User: I have a nanobody designed against a bacteriophage protein from Burkholderiaceae.

The target sequence: MKIPGIEVGAVDPSWRMRTRPWLDMKTLKPVYSIEVREPEKKVWANIYTKDKGLMRFKTEQEAKAFFDGLKEKHHG

The starting binder: EVQLVESGGGLVQPGGSLTLSCAASGSTFSINSMAWYRQAPGKKRELVAEILGDGKTLYMDSVKGRFTISRDNAKNSVYLQMNSLRAEDTAVYYCAAGREDDEYVSFLHWGQGTLVTVSS

In silico complex, binder last:
């Protein structure tokens, strides 16, 4: 069973963004994924990579910084 | 949509016991993990116990040996047997239901909470 996802290369950085908390069952501490949504749509999708699966970050700040970095790649 | 209905909270003396219950209803096909969290006044909500889709259980250290989480998959229900209760167990207890992905779980649905007070 898979969570709705979008591969990082297909993300449009102008889309809506939020973080999603996950419990890391090994450490029992939260980690954060990035969800994106086209402005006209209702479904949020988590950003993943083919190599490592769903992207998770130790802090919301790191997750937001990663998303902001996509804006540079999208322009380039 | 998923609804979680909790019961079993109350006032109990130190050393006493309580059983909490939580029934999940609605569109439950995406739920494969259930848990109990608690939040004491002035503290962050913390995991107490979790039961995974395959039946594996996890407990915070302070409750191991005193609390037992169990589930009835036919009823989509989870229970928390709390024994040897202490004053520090006083909190609002929340039932949570979520989805596992790899070594992680995201809790998507939460109950309203049930108060457990341990006091003389």

How does it sit on the target?

Reply: Every structure and verdict here comes from computation rather than measurement. Numbering runs sequentially along each chain, not by an antibody scheme.

The binder mainly uses CDR3. Its Glu103 and Val105 form backbone-to-backbone hydrogen bonds with target Met25 and Leu23, respectively. Binder Tyr104 rests against target Trp22, Asp24, Val31 and Arg56, while binder Asp101 touches target Ile3 and Trp22 and forms a salt bridge with Arg56. Binder Ser106 lies against target Trp22 and hydrogen-bonds to Arg20 and the backbone of Pro21. From CDR2, Leu52 and Leu58 lean on target Met25.

This design is our initial reference, and all mutations are in the binder.

User: Should the Y104W candidate bind worse than the reference?

Reply: Yes, it is predicted to bind far worse. Tyrosine fits against target Trp22, Asp24, Val31 and Arg56, whereas tryptophan leaves the binder without a reliable placement. The double ring may be too bulky for that site.

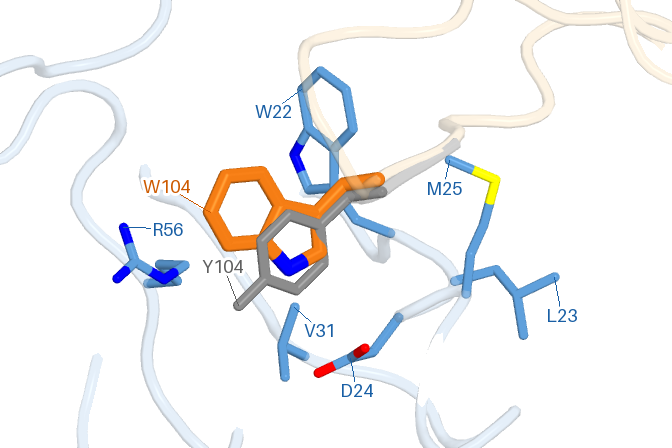
Y104W is shown near target Trp22, Asp24, Val31 and Arg56, with the old side chain gray, the new one orange and target residues blue. Dashes in these pictures mark polar contacts in a single prediction; a bond that most other predictions lack is treated as absent in the text.

User: Would you expect L52H+Y104D to destabilise the complex?

Reply: Yes, the prediction is a large destabilisation. The pair replaces both the leucine on target Met25 and the ring on target Trp22, and no dependable pose emerges. Lost hydrophobic packing is a plausible cause, but this candidate cannot separate the two mutations.

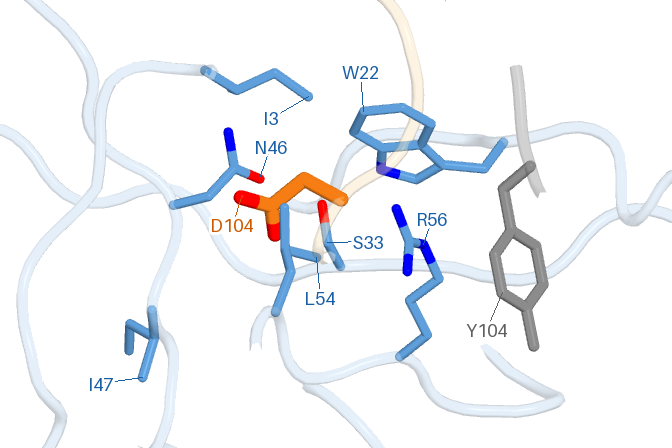
Y104D is laid onto the earlier design's pose, with target Trp22, Leu54 and Arg56.

User: Would R99S+S106D be worth keeping?

Reply: No, predicted binding declines sharply. Binder Arg99 only grazes the target's N-terminus and Trp22, but Ser106 hydrogen-bonds to target Arg20 and Pro21. Aspartate lacks serine's hydroxyl donor, which might matter, though the new arrangement is uncertain and either mutation could be responsible.

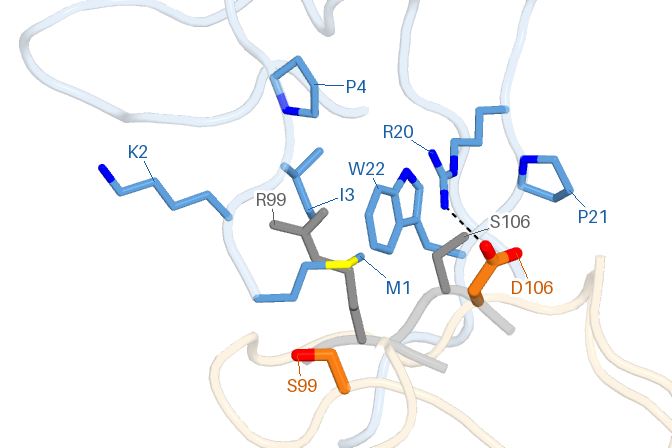
R99S+S106D is shown with target Ile3, Arg20, Pro21 and Trp22.

User: How does R99K+E103M alter recognition of the target?

Reply: Modelled recognition worsens. Lysine keeps the charge at binder position 99, and Glu103 bonds to target Met25 through its backbone, which methionine could also do. The old contacts do not explain the decline, and the new ones are too uncertain to read.

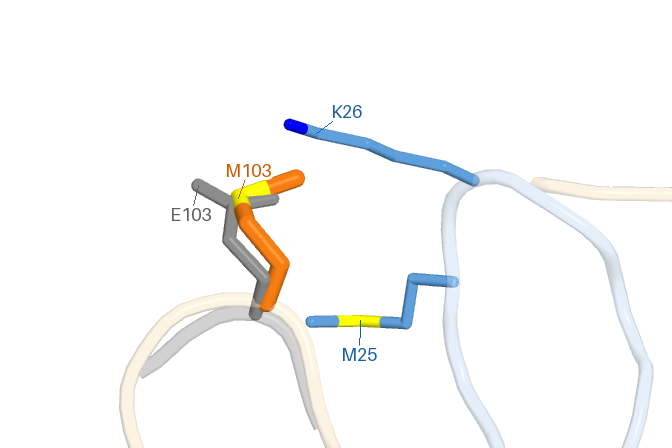
E103M is shown with target Met25 and Lys26.

User: Does E50W+S106N hold the target more tightly?

Reply: Seemingly not; its predicted grip loosens greatly. Binder Glu50 only brushes target Leu23 and Met25, while Ser106 sits against target Arg20, Pro21 and Trp22. Both replacements are larger, so crowding is possible, but there is no trustworthy pose to check this against.

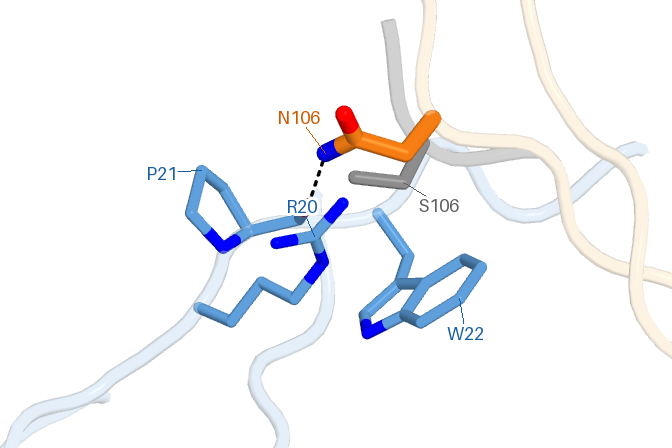
S106N is shown with target Arg20, Pro21 and Trp22.

User: Would Y104H+S106R be a stronger or a weaker candidate?

Reply: Much weaker, by prediction, with no settled binding mode. Histidine offers target Trp22 and Val31 a smaller, more polar ring, and arginine would put a long, positive side chain where serine bonds to target Arg20. Either could hurt.

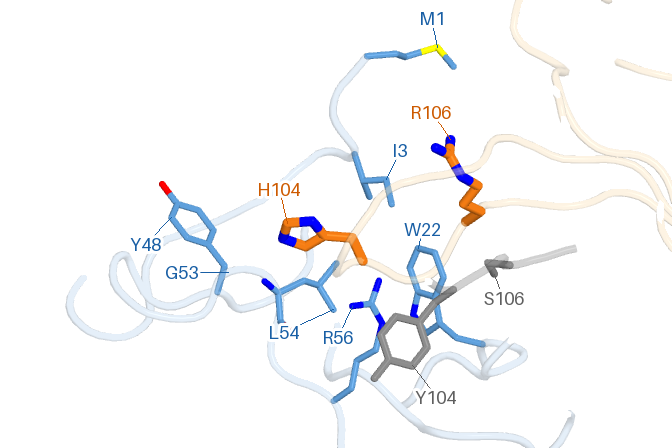
Y104H+S106R is laid onto the earlier design's pose, with target Ile3, Trp22 and Arg56.

User: Should D101I bind worse than the reference?

Reply: Yes, it is expected to bind worse. Isoleucine might still touch target Ile3 and Trp22, but it cannot reproduce the salt bridge to target Arg56. That suggests the charge is useful, although the candidate's own contacts remain unresolved.

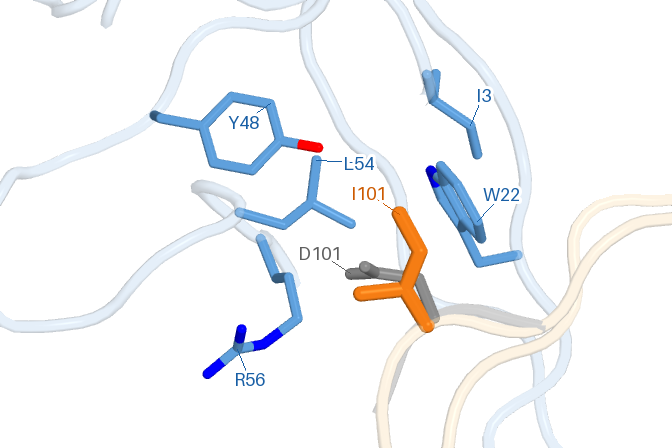
D101I is shown with target Ile3, Trp22 and Arg56.

User: Would you expect L52R to destabilise the complex?

Reply: No, the complex is predicted to be more stable. Leucine's contact with target Met25 disappears and arginine finds no lasting partner on the target, but binder Glu50 now settles against Met25. The benefit may therefore be indirect, through a rearrangement of neighbouring side chains. L52R is carried forward in the new reference.

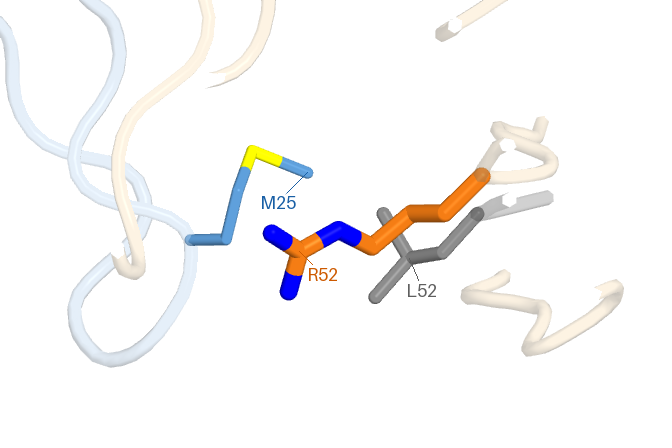
L52R is shown with target Met25.

User: Would Y104Q be worth adopting on that background?

Reply: No, computed binding falls steeply, and the binder cannot be placed with confidence. Glutamine can form hydrogen bonds, but it lacks the broad ring that tyrosine lays against target Trp22 and Val31, which is probably the greater need here.

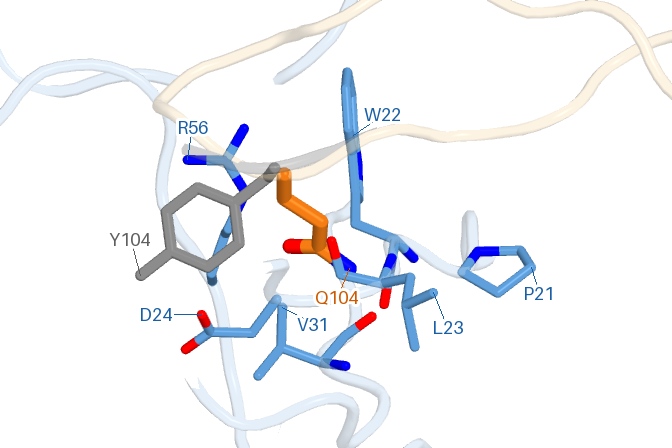
Y104Q is laid onto the earlier design's pose, with target Trp22, Asp24, Val31 and Arg56.

User: How does Y104D alone alter recognition?

Reply: Predicted recognition becomes far worse. Aspartate could in principle pair with target Arg56, but no convincing pose appears. It gives up tyrosine's packing surface and may also be repelled by target Asp24.

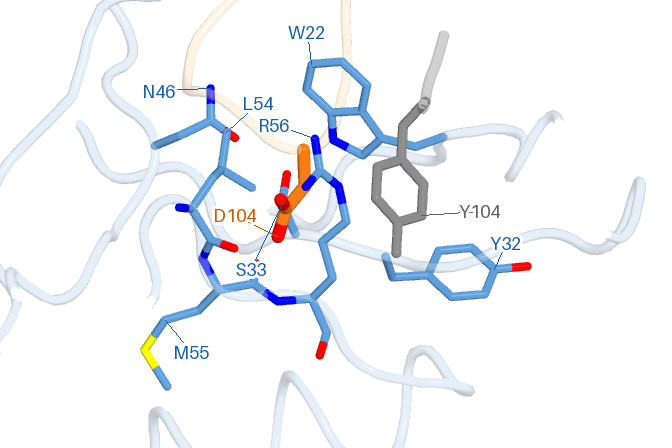
Y104D is laid onto the earlier design's pose, with target Trp22, Asn46, Leu54 and Arg56.

User: Does E100D hold the target more tightly?

Reply: Seemingly not; its modelled grip loosens. Binder Glu100 skims target Ile3 and Trp22, and the shorter aspartate keeps the charge while making no consistent contact. So small a difference in contacts does not clearly explain the loss.

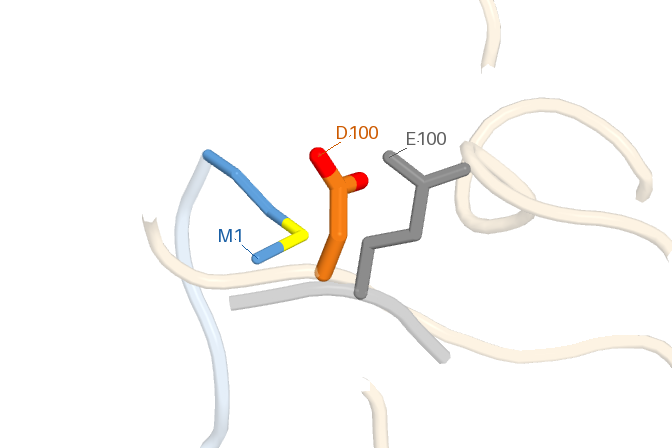
E100D is shown with target Met1.

User: Would Y104N be a stronger or a weaker candidate?

Reply: Far weaker, the prediction suggests. Its position on the target is unclear, but a short amide probably cannot cover target Trp22, Asp24, Val31 and Arg56 as tyrosine does. Since neutral asparagine also fares badly, charge alone is unlikely to explain the aspartate result.

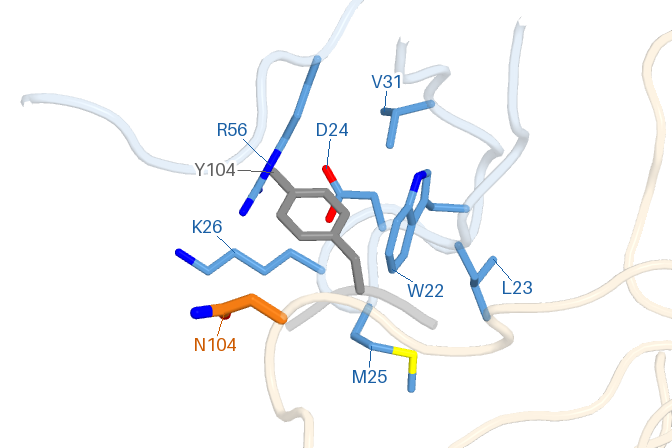
Y104N is shown with target Trp22, Asp24, Val31 and Arg56.

User: Should Y104F+S106P bind worse than the reference?

Reply: Yes, far worse in the prediction, with no well-defined pose. Phenylalanine keeps the ring that meets target Trp22. Proline restricts the backbone and removes both the hydroxyl and the backbone NH of the serine that bonds to target Arg20 and Pro21. Chemistry points to proline, but this pair alone cannot establish that.

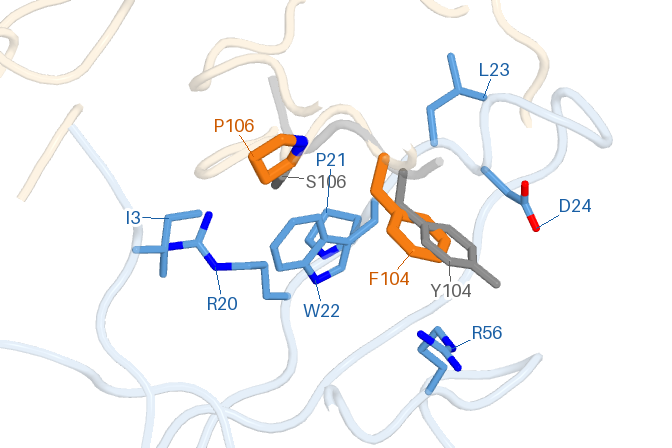
Y104F+S106P is shown with target Arg20, Pro21, Trp22 and Arg56.

User: Would you expect Y104F by itself to destabilise the complex?

Reply: No, predicted stability stays about the same. Phenylalanine meets target Trp22, Asp24, Val31 and Arg56 just as tyrosine does, so the six-membered ring appears to matter and the hydroxyl seems dispensable. This also implicates S106P in the previous candidate's decline. The reference keeps Tyr104.

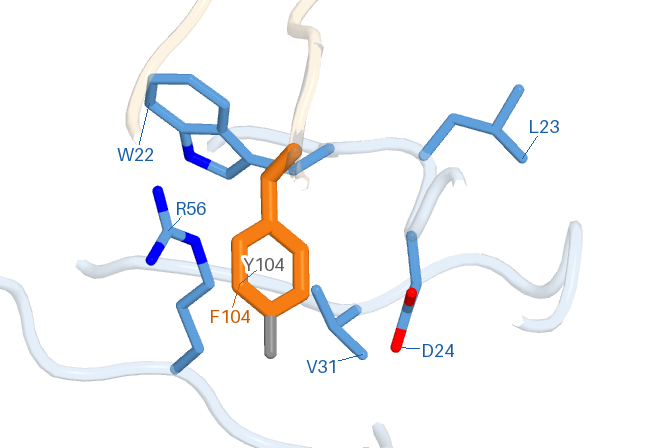
Y104F is shown with target Trp22, Asp24, Val31 and Arg56.

User: Would E100R be worth keeping?

Reply: Yes, predicted binding improves. Binder position 100 trades glancing contact with target Ile3 and Trp22 for an equally faint one with Met25. Elsewhere, the binder's framework Met60 takes over from its Leu58 against target Leu28. A small shift in seating or the reversed charge may help, but the direct contacts do not explain the gain. E100R joins L52R in the reference.

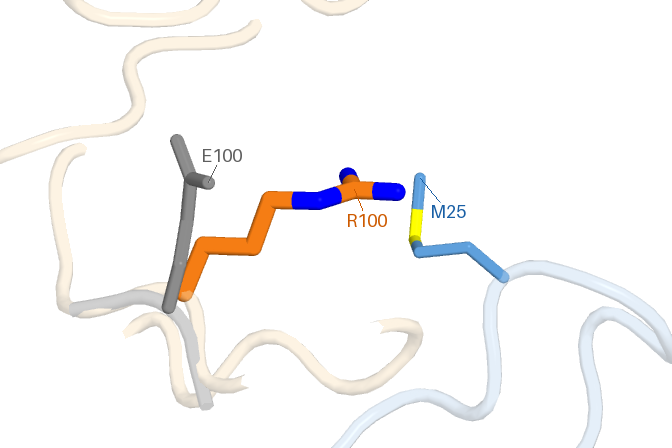
E100R is shown with target Met25.

User: How does N32D+R99W alter recognition?

Reply: Modelled recognition improves greatly. In the current reference, binder Arg99 lies against target Met1 and Ile3 and hydrogen-bonds to the Met1 backbone. Tryptophan instead nestles against target Ile3, Pro4, Arg20 and Trp22, where its broad ring plausibly suits the nonpolar surfaces and arginine's flat end group.

Binder position 32, in CDR1, has no persistent target contact before or after, and binder Leu58 loses its contact with target Met25. Trp99 offers the more visible explanation, but neither mutation is tested alone, so the credit belongs to the pair. Both are carried forward.

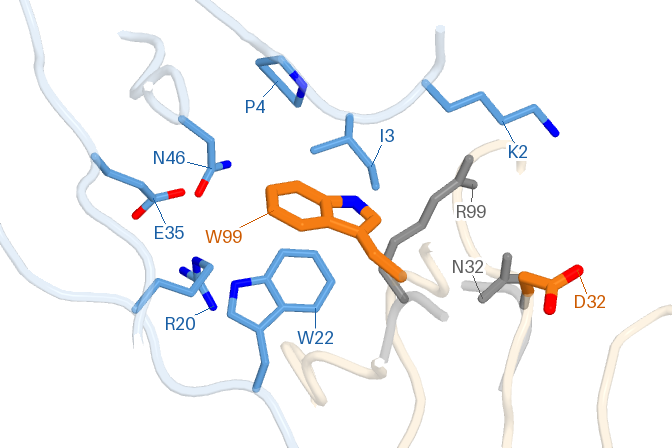
N32D+R99W is shown with target Ile3, Pro4, Arg20 and Trp22.

User: Which design comes out best overall?

Reply: The one carrying N32D+L52R+R99W+E100R. It is predicted to bind far better than the start, and its interface is modelled with confidence.

Its sequence: EVQLVESGGGLVQPGGSLTLSCAASGSTFSIDSMAWYRQAPGKKRELVAEIRGDGKTLYMDSVKGRFTISRDNAKNSVYLQMNSLRAEDTAVYYCAAGWRDDEYVSFLHWGQGTLVTVSS

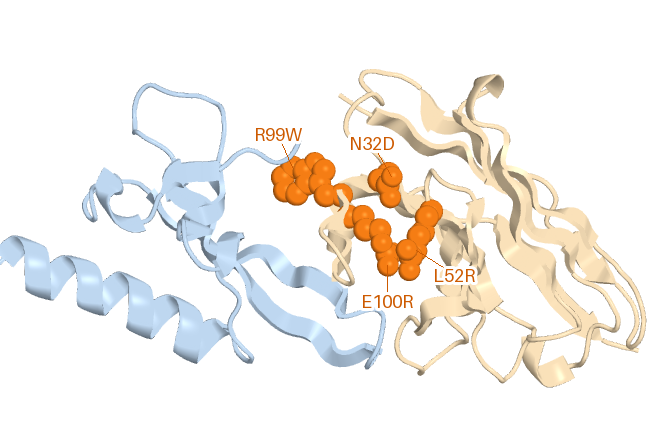
The whole final complex is shown with the target pale blue, the binder pale orange and the side chains that differ from the start as orange spheres.

User: What does this target want from a binder?

Reply: The predictions favor a CDR3 that pairs with the target's strand and surrounds its Trp22. Binder Glu103 and Val105 supply backbone hydrogen bonds to target Met25 and Leu23. Position 104 suits tyrosine or phenylalanine against target Trp22, Asp24, Val31 and Arg56. Position 101 suits aspartate for the salt bridge to target Arg56, and position 106 suits a small, hydrogen-bonding serine beside target Arg20 and Pro21.

They also favor tryptophan at binder position 99, in company with Asp32, covering target Ile3, Pro4, Arg20 and Trp22. Arginines at binder positions 52 and 100 seem to help indirectly, while binder Glu50 and Met60 rest on target Met25 and Leu28.

They argue against tryptophan, aspartate, asparagine or glutamine at 104, proline at 106, isoleucine at 101 and aspartate at 100. Aspartate, asparagine and arginine at 106 also look risky, as do E50W, Y104H and R99K+E103M, though that evidence comes only from paired mutations.